Residue choices in a computed minibinder interface on a VRR-NUC domain

The surface considered here poses a mixed chemical problem. Greasy side chains and an exposed tryptophan lie close to isolated acidic and basic residues, so a binder must cover apolar surface without leaving the neighbouring charges unanswered. The target is the VRR-NUC domain-containing protein, of which the chain shown may be a single domain; VRR-NUC domains belong to a family of nucleases. The binder is a minibinder of 74 residues. Structures and outcomes alike are computed predictions, and no assay stands behind them.

Target sequence: MTPLAPRCTHKKSNTAGQGSESQEQQALFAWWALAGPKLCPDRPAPVMYAIPNGGRRDAITGARLKAEGVLAGVPDIFLAVPAHGYAGLYIELKRRNGGRVSPAQKLVMQRLRSHGYACTVCHGCEAAINAIQSYLLWGEVFDGD

Starting binder sequence: QKEFKSDAEFYKALRKALEQIKKEDPELYQDMLDFFKEEYEKNNIPADFILNLGEFGKASPEKYEKFMKVLNEQ

Computed backbone of the complex, before any changes:
Amino acid sequence: MTPLAPRCTHKKSNTAGQGSESQEQQALFAWWALAGPKLCPDRPAPVMYAIPNGGRRDAITGARLKAEGVLAGVPDIFLAVPAHGYAGLYIELKRRNGGRVSPAQKLVMQRLRSHGYACTVCHGCEAAINAIQSYLLWGEVFDGD
Amino acid sequence: QKEFKSDAEFYKALRKALEQIKKEDPELYQDMLDFFKEEYEKNNIPADFILNLGEFGKASPEKYEKFMKVLNEQ
């Protein structure tokens, strides 16, 4: 039996499993561009997008972004495809070897789950690919967080 | 074991098989789901479906054969 989806090609061509969060996210979206339509045959043009909420900015820039509605702790990625009773899947993407979920991220994800969204933390592109596939196949795997 | 012409055809068949099992054999569906959730929690990594299906087959060969029969009929 052939594996369901190919691995992230970015993982093999970059560093031996030590890509940054940005590199992992870039690989994920390169994969999604190719795989997304195949995974959602009943829903043309499925949407997944990044939520740019990184915070390497001075206090003035941070205050302006907060006033514009940026919420600290929001996951990096949203899969805007309802499935299995969920309104969509939020993904917090971390580098493969490390990366921690902050208290703000935990709180935001808890709130999102309470409003009918699936949320998961993925270390690396491959984990995120598996999470997306699991969500689309049988989102109940996320029940009971 | 059936070979599929493309990943898209395989995924489509897989979805249909899971939807069918959910409706027609909900006990099998729940057993598979529970197994995959345990592997997910144990490894802190969302499980590759094919790898977990293989591990499920080792743990529950008769249930695996039931699922594979449904999958191969799609």
């Amino acid at each position: 039996m052939t594996p369901l989806a190919p691995r992230c090609t970015h993982k093999k061509s970059n560093t031996a499993g030590q890509g940054s969060e940005s590199q992992e996210q870039q690989a994920l979206f390169a994969w999604w561009a190719l795989a997304g339509p195949k995974l959602c045959p009943d829903r043309p043009a499925p949407v997944m997008y990044a939520i740019p909420n990184g915070g390497r900015r001075d206090a003035i820039t941070g205050a302006r972004l907060k006033a514009e509605g940026v919420l600290a702790g929001v996951p990096d990625i949203f899969l805007a495809v309802p499935a299995h009773g969920y309104a969509g899947l939020y993904i917090e993407l971390k580098r493969r070897n490390g990366g921690r979920v902050s208290p703000a991220q935990k709180l935001v994800m808890q709130r999102l789950r309470s409003h009918g969204y699936a949320c998961t933390v993925c270390h690396g592109c491959e984990a995120a690919i598996n999470a997306i596939q699991s969500y689309l196949l049988w989102g109940e795997v996320f029940d009971g967080d | 074991q059936k070979e599929f012409k493309s990943d898209a055809e395989f995924y489509k068949a897989l979805r249909k098989a899971l939807e069918q099992i959910k409706k027609e054999d909900p006990e099998l569906y729940q057993d598979m789901l529970d197994f995959f959730k345990e592997e997910y929690e144990k490894n802190n990594i969302p499980a590759d479906f094919i790898l977990n299906l293989g591990e499920f087959g080792k743990a529950s060969p008769e249930k695996y054969e039931k699922f594979m029969k449904v999958l191969n009929e799609q």

On the target, the apolar part of the site comprises Met1, Leu4, Leu39, Leu137 and Trp138, with Ala127 and Asn130 at one edge. Lys38, Asp42 and Glu140 supply the charges. In the starting model, helix 1 of the binder lays Phe10, Tyr11, Leu14 and Leu18 against the leucines and Trp138, while its Arg15 and Lys22 form salt bridges with Asp42 and Glu140. Helix 2 brings Tyr29, Met32, Leu33 and Phe36 to Trp138. Pro46, in the following loop, meets Ala127 and Asn130, and Phe49 and Ile50 of helix 3 complete the apolar contact. Each candidate below is compared with the reference, meaning the best design so far; the first reference is the starting design.

1. The first candidate carries Leu33Lys, on helix 2. The substitution is predicted to render the binder more potent at binding the target than the reference. Leu33 packs against the target's Trp138, Glu140 and Val141. Lys33 keeps the first two contacts, gives up Val141 and forms a salt bridge with Glu140. Elsewhere, the binder's Tyr40 and Ala47 gain contacts with Ala127 and Ile129. A likely reason is that a positive charge suits the acidic neighbour better than a purely apolar side chain does. Lys33 is carried forward.

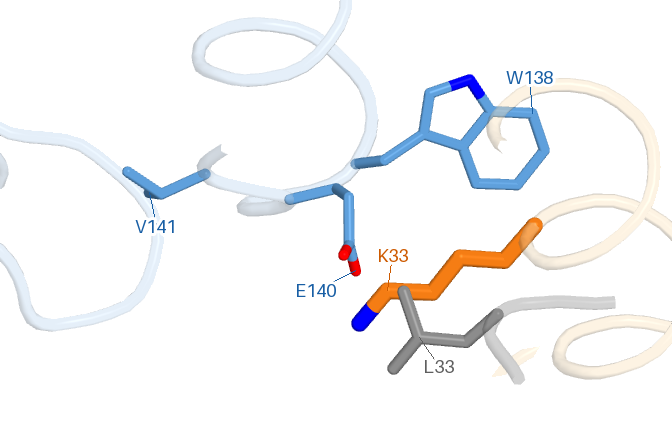
Close-up of Leu33Lys with target residues Trp138, Glu140 and Val141; the old side chain is gray, the new one orange and the target's residues blue. Only one of the repeated predictions is pictured each time, with dashes for its possible hydrogen bonds; the text goes by what most predictions agree on, which may be fewer bonds.

2. The next candidate carries Ala8Leu, on helix 1. It would seem that this substitution leaves the predicted affinity for the target lower. Ala8 is small and only grazes the target's Lys38 and Pro41. With Leu8 the model no longer settles on a reliable placement, so no new contact can be described with assurance. The added bulk may be hard to accommodate at this point. The reference is unchanged.

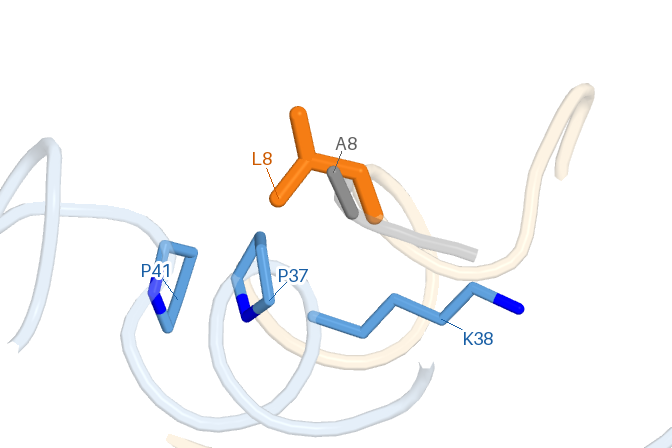
Close-up of Ala8Leu with target residues Pro37, Lys38 and Pro41.

3. This candidate combines Ser6Trp/Asp7Phe, at the start of the binder. Our model suggests that the pair strongly hinders recognition of the target. Ser6, in the leading loop, has no lasting contact in the reference, whereas Asp7, at the start of helix 1, packs against the target's Lys38 and forms a salt bridge with it. Neither new aromatic side chain is placed with confidence. Removing the negative charge opposite Lys38 may contribute, but the two substitutions are not separated here. Neither is kept.

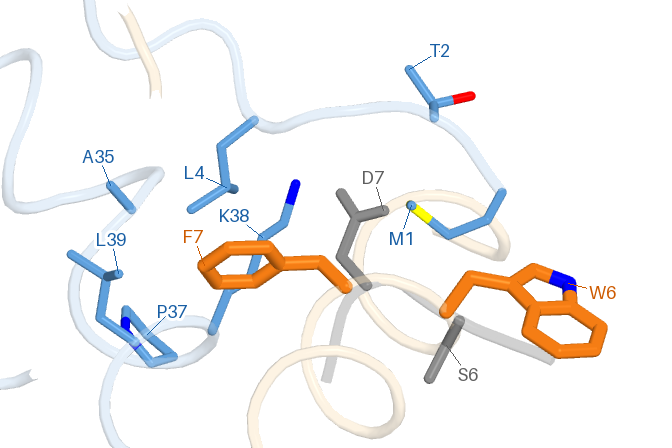
Close-up of Ser6Trp/Asp7Phe, the variant laid onto the earlier design's pose, with target residues including Leu4, Lys38 and Leu39.

4. The candidate Phe36Lys alters the middle of helix 2. Set against the reference, it is predicted to be far worse. Phe36 packs against the target's Trp138, and the model gives no dependable position for Lys36. The loss of an apolar aromatic group facing a tryptophan is a plausible cause. Phe36 stays in the reference.

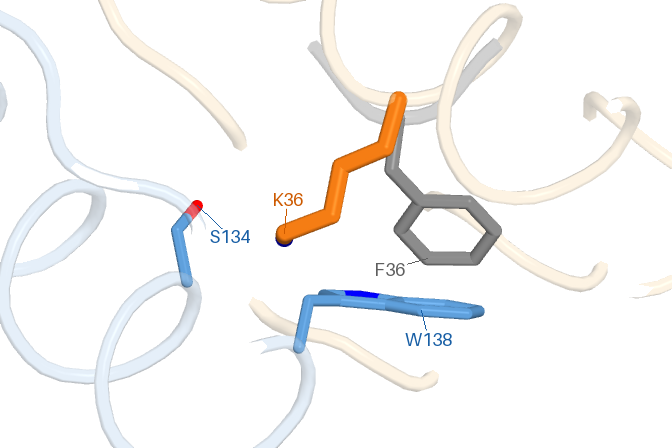
Close-up of Phe36Lys, the variant laid onto the earlier design's pose, with target residues Ser134 and Trp138.

5. One residue further along helix 2, the candidate carries Lys37Gly. The variant looks like a much worse binder than the reference, as far as the prediction goes. In the reference, Lys37 packs against the target's Glu140 and Phe142 and forms a salt bridge with Glu140. Glycine has no side chain with which to do either, and the predicted complex is no longer well defined. The lost positive charge beside Glu140 probably matters. Lys37 is retained.

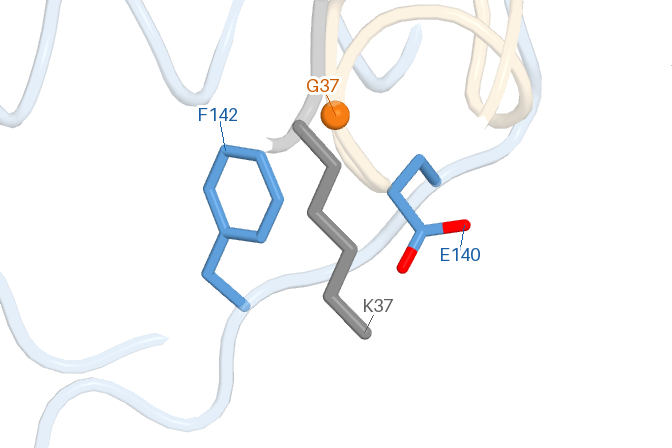
Close-up of Lys37Gly, the variant laid onto the earlier design's pose, with target residues Glu140 and Phe142.

6. Position 36 is altered again, now by Phe36Gln. This substitution is predicted to render the binder far less potent at binding the target than the reference. The contact at stake is once more that of Phe36 with the target's Trp138, and Gln36 receives no trustworthy placement. Glutamine is uncharged, so a charge is not needed to explain the result; the loss of aromatic, apolar character would account for both this candidate and Phe36Lys. The reference stands.

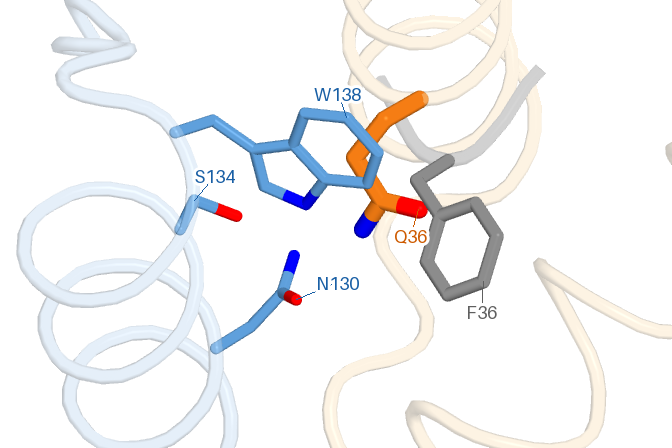
Close-up of Phe36Gln with target residues Asn130, Ser134 and Trp138.

7. The candidate Lys22Arg lies towards the end of helix 1. It would seem that the substitution leaves the predicted affinity for the target lower. The salt bridge of Lys22 with Glu140 in the starting model is no longer a steady contact in the reference, and Arg22 makes none either. The binder does shift, however, and Leu14, Tyr40 and Ala47 lose contacts with the target's Leu137, Ala127 and Ile129. Since the positive charge is preserved, the contacts at position 22 do not explain the result. Lys22 remains.

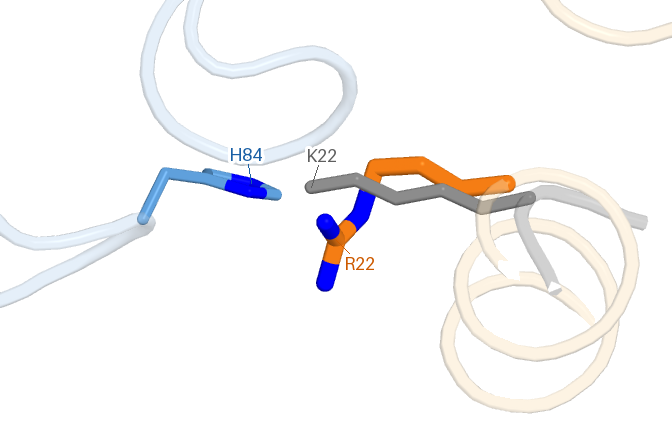
Close-up of Lys22Arg with target residue His84.

8. This candidate combines Ala8Ser/Lys33Arg, on helices 1 and 2. Our model suggests that the pair enhances recognition of the target. Where Ala8 only grazes Lys38, the side chain of Ser8 hydrogen-bonds to that residue's backbone and packs against it. Arg33 repeats what Lys33 does, packing against the target's Trp138 and Glu140 with a salt bridge to the latter. The pose also shifts: Phe10 gains Leu4, and Tyr11 gains Leu136 and a side-chain hydrogen bond to the backbone of Leu137, while Asp7 loses Lys38 and Tyr40 loses Ala127. The small polar Ser8 may help, but the gain cannot be assigned to either substitution alone. Both are carried forward.

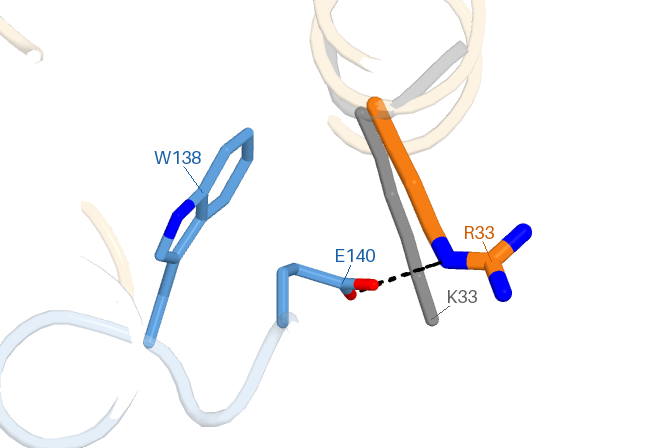
Close-up of Lys33Arg, the old binder laid onto the new pose, with target residues Trp138 and Glu140.

9. The candidate Tyr40Phe alters the end of helix 2. Compared with the reference, it is predicted to be far worse. Tyr40 packs against the target's Phe142, Asp143 and Gly144, and its side chain hydrogen-bonds to the backbone of Gly144. Phe40 retains only Phe142. Asp7 regains its salt bridge with Lys38, but Tyr11 loses Leu136 and its hydrogen bond to Leu137, and Leu14 loses Leu4. The missing hydroxyl group is the likely origin of the difference. Tyr40 is kept.

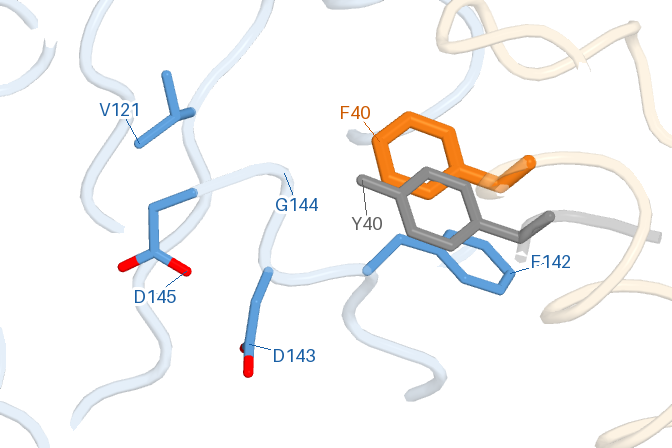
Close-up of Tyr40Phe with target residues including Phe142, Asp143 and Gly144.

10. The candidate Leu14Phe lies on helix 1. The variant looks, by prediction, like a far worse binder than the reference. Leu14 packs against the target's Leu4 and Leu137. Phe14 is also apolar, yet the model finds no convincing arrangement for it. As apolar character is maintained, the greater size of the ring is the more likely obstacle. Leu14 remains in the reference.

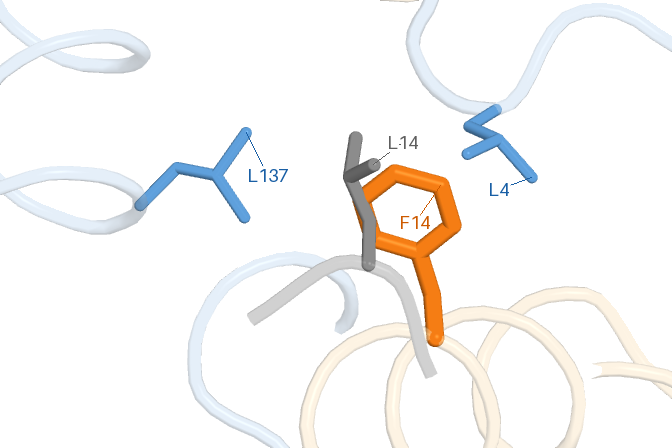
Close-up of Leu14Phe with target residues Leu4 and Leu137.

11. Helix 1 is altered again by Ser8Tyr. The substitution is predicted to render the binder far less potent at binding the target than the reference. Ser8 packs against the target's Lys38 and hydrogen-bonds through its side chain to the backbone there. Tyr8 also carries a hydroxyl group, but its placement remains unresolved. Size again appears the simplest explanation, in line with the earlier Ala8Leu candidate. Ser8 is retained.

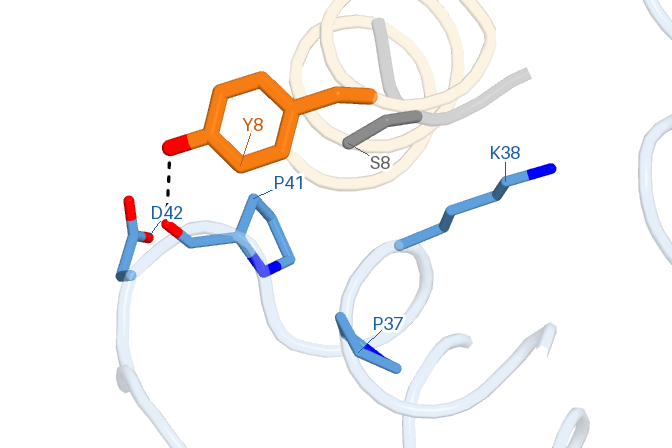
Close-up of Ser8Tyr with target residues Pro37, Lys38, Pro41 and Asp42.

12. This candidate combines Phe36Leu/Pro46Thr, on helix 2 and in the loop before helix 3. It would seem that the pair leaves the predicted affinity for the target much lower. Phe36 packs against the target's Trp138 and Phe142; Pro46 packs against Asn130 and hydrogen-bonds to it through its own backbone. Neither replacement is modelled with confidence. Leucine is apolar but not aromatic, which may count against it at position 36, although the share of Pro46Thr remains unknown. Neither substitution is adopted.

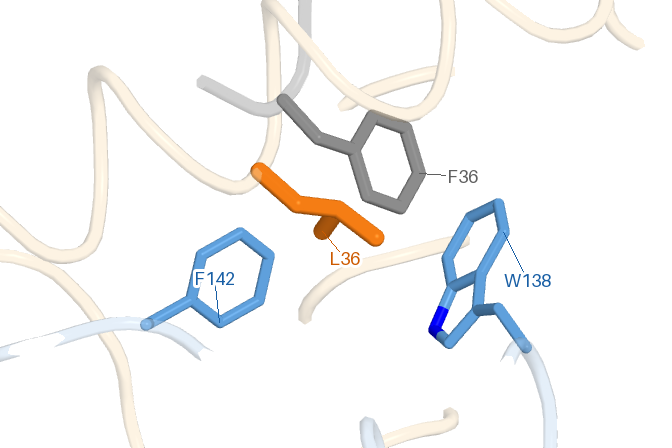
Close-up of Phe36Leu with target residues Trp138 and Phe142.

13. The candidate Met32Val lies on the face of helix 2 that meets Trp138. Our model suggests that the substitution strongly hinders recognition of the target. Both Met32 and Val32 pack against Trp138, so the local contact does not explain the result. Elsewhere, Asp7 regains Lys38, but Phe10 loses Leu4, Tyr11 loses Leu136 and its hydrogen bond to Leu137, and the binder's Arg15 comes near the like-charged Arg43. The smaller valine may fill the space less well. Met32 stays.

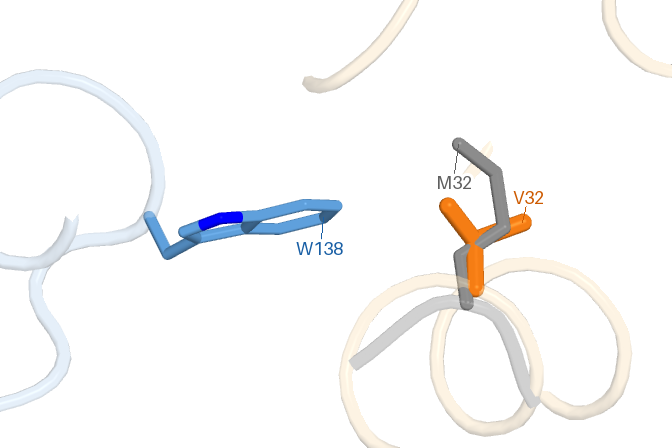
Close-up of Met32Val, the old binder laid onto the new pose, with target residue Trp138.

14. The candidate Ala47Lys alters the loop between helices 2 and 3. Relative to the reference, it is predicted to be far better. Ala47 only skims the target's Asn130, and Lys47 does no more than that. The one other recorded change is a loss, that of Leu14 against Leu4. The contacts therefore offer no explanation for the size of the gain. Lys47 joins Ser8 and Arg33 in the reference.

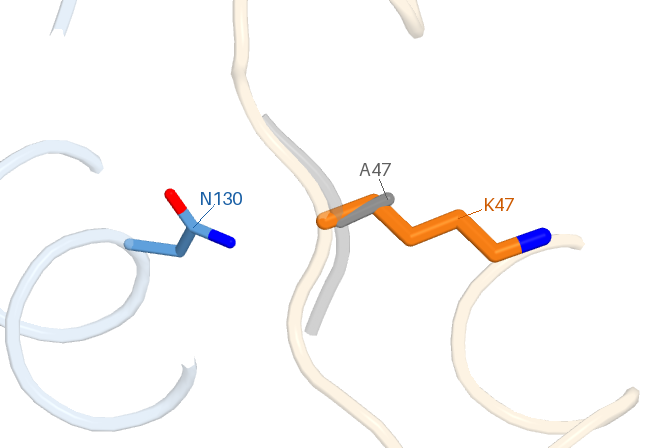
Close-up of Ala47Lys with target residue Asn130.

15. This candidate combines Tyr11Arg/Arg33Glu, on helices 1 and 2. The variant looks like a far worse binder than the reference in the prediction. Tyr11 packs against the target's Leu4, Leu39, Leu136 and Leu137, and its side chain hydrogen-bonds to the backbones of Gln133 and Leu137. Arg33 packs against Trp138 and Glu140 and hydrogen-bonds through its side chain to the backbone of Trp138. No firm pose replaces these contacts. Glu33 would set like charges together at Glu140, a plausible penalty, but the effects of the two substitutions cannot be divided. Both are discarded.

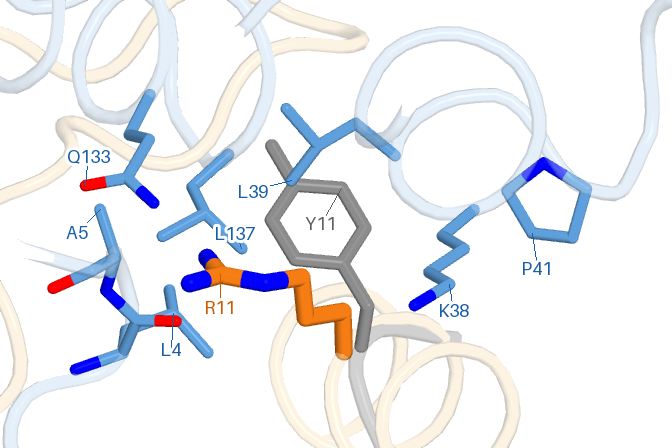
Close-up of Tyr11Arg, the variant laid onto the earlier design's pose, with target residues including Leu4, Leu39, Gln133 and Leu137.

16. This candidate combines Leu14Lys/Pro46Leu, on helix 1 and in the loop before helix 3. The pair is predicted to render the binder far less potent at binding the target than the reference. Leu14 packs against the target's Leu137; Lys14 instead hydrogen-bonds through its side chain to the backbone of Trp138. Pro46 packs against Ala127, Asn130, Ala131 and Phe142, with a backbone hydrogen bond to Asn130, whereas Leu46 packs against Leu39, Leu136 and Leu137. The binder thus adopts a different pose. Placing a charge at an apolar position may contribute, though the pair leaves this open. The reference is unchanged.

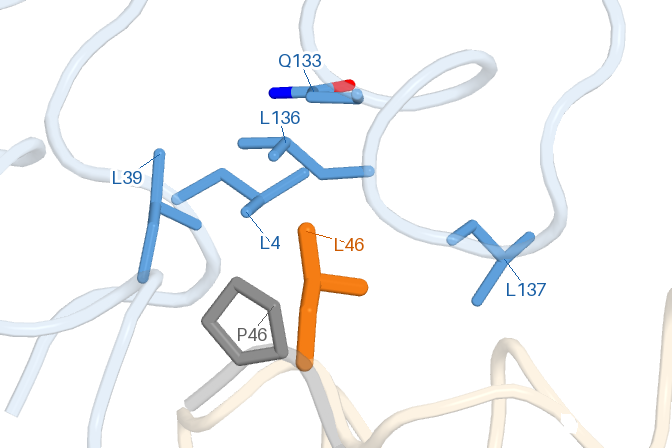
Close-up of Pro46Leu, the old binder laid onto the new pose, with target residues including Leu39, Leu136 and Leu137.

17. The candidate Lys12Thr lies on helix 1. It would seem that the substitution leaves the predicted affinity for the target much lower. Lys12 packs against the target's Pro41 and forms a salt bridge with Asp42. Thr12 merely brushes Pro41, and Ile50 loses its contact with Leu4. The absence of a positive charge opposite Asp42 is the probable reason. Lys12 is kept.

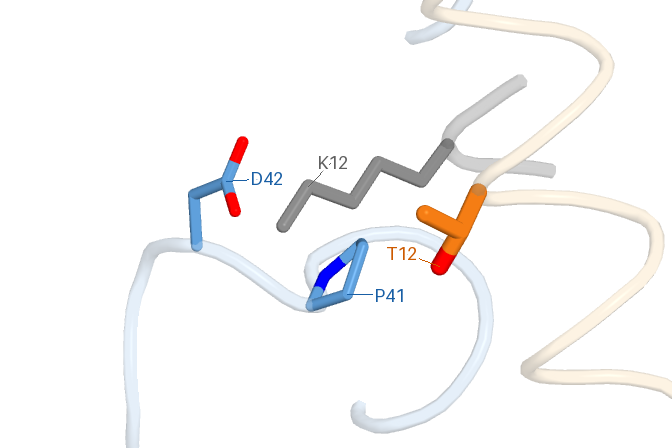
Close-up of Lys12Thr with target residues Pro41 and Asp42.

18. Position 8 is altered once more, by Ser8Gln. Our model suggests that the substitution strongly hinders recognition of the target. In the present reference Ser8 lies only lightly against the target's Pro37, Lys38 and Pro41. The side chain of Gln8 gains a hydrogen bond to the backbone of Pro37, and Lys37 regains its salt bridge with Glu140. In exchange, Leu14 and Leu18 lose Leu137, and Arg33 loses Glu140. The larger side chain may disturb this packing despite being polar. Ser8 remains.

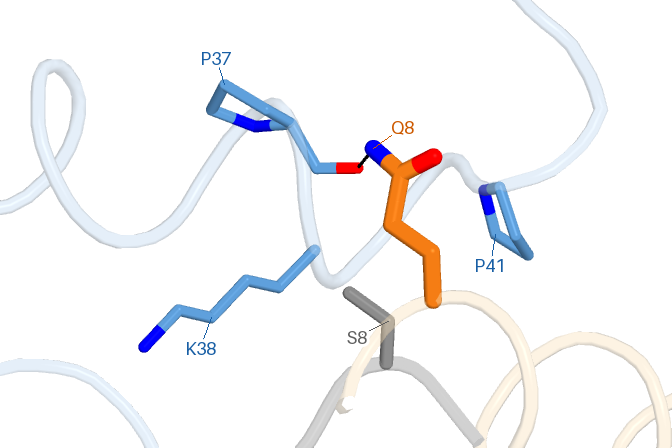
Close-up of Ser8Gln with target residues Pro37, Lys38 and Pro41.

19. The candidate Phe49Ile lies at the start of helix 3. Measured against the reference, it is predicted to be far worse. Phe49 packs against the target's Leu137 and Trp138, and the model offers no secure pose with Ile49. Isoleucine is apolar but smaller and not aromatic, which may leave this surface less well covered. Phe49 is retained.

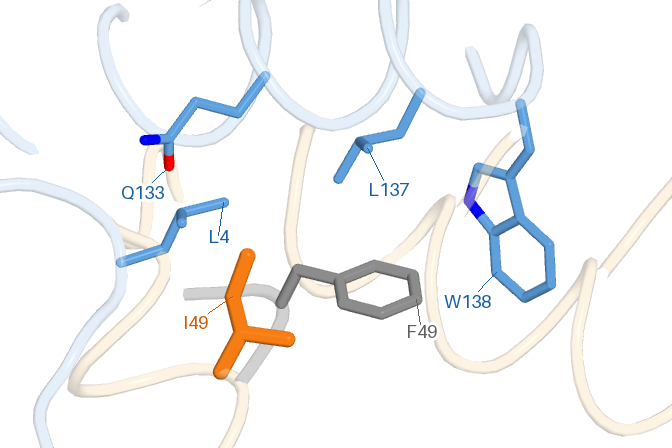
Close-up of Phe49Ile, the variant laid onto the earlier design's pose, with target residues including Leu137 and Trp138.

The best design overall is therefore the one that carries Ala8Ser/Leu33Arg/Ala47Lys relative to the start. It is predicted to bind far better than the starting design, and its modelled interface is confident.

Final binder sequence: QKEFKSDSEFYKALRKALEQIKKEDPELYQDMRDFFKEEYEKNNIPKDFILNLGEFGKASPEKYEKFMKVLNEQ

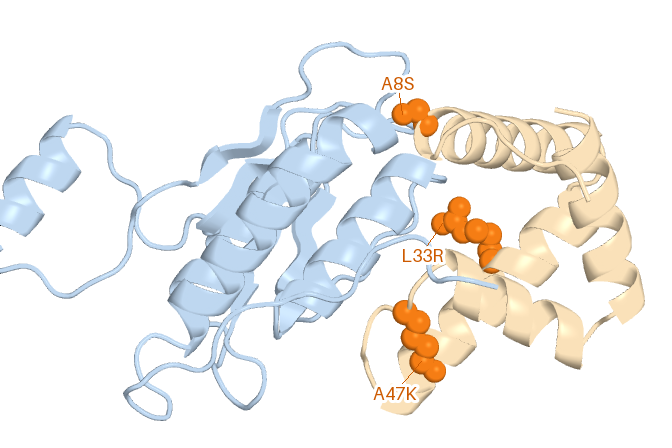
The whole final complex, with the target pale blue, the binder pale orange and the side chains that differ from the start as orange spheres.

What this target wants from a binder

The predictions favour an apolar core framed by matched charges. Around the target's Trp138, aromatic side chains at positions 36 and 49 are preferred: lysine and glutamine fare far worse at 36, as does isoleucine at 49, while leucine at 36 is tested only alongside another change. Met32 is preferred to valine. Leu14 suits the surface near Leu137 better than phenylalanine does; lysine there also appears unfavourable, but only in a pair.

The charges ask for their opposites. Lysine at position 12 answers Asp42, and a basic residue at 33 answers Glu140. Lysine at 33 improves on leucine by itself, whereas arginine and glutamate are each tested only in company. Lys37 is also worth keeping, although its salt bridge with Glu140 is not a constant feature of the models.

Position 8, beside Lys38, favours a small residue: leucine, tyrosine and glutamine all do worse, and serine is adopted only together with Arg33. Tyrosine is preferred to phenylalanine at 40, although its hydrogen bond is absent from the final model. Tyr11 and Pro46 make broad contacts there, but are varied only in pairs, so their individual weight is uncertain. Lys47 is strongly favoured and Lys22 is preferred to arginine, in both cases for reasons the contacts do not reveal.

A design for this site should therefore avoid bulk at position 8, loss of aromatic side chains facing Trp138, and loss of the basic residues that face Asp42 and Glu140.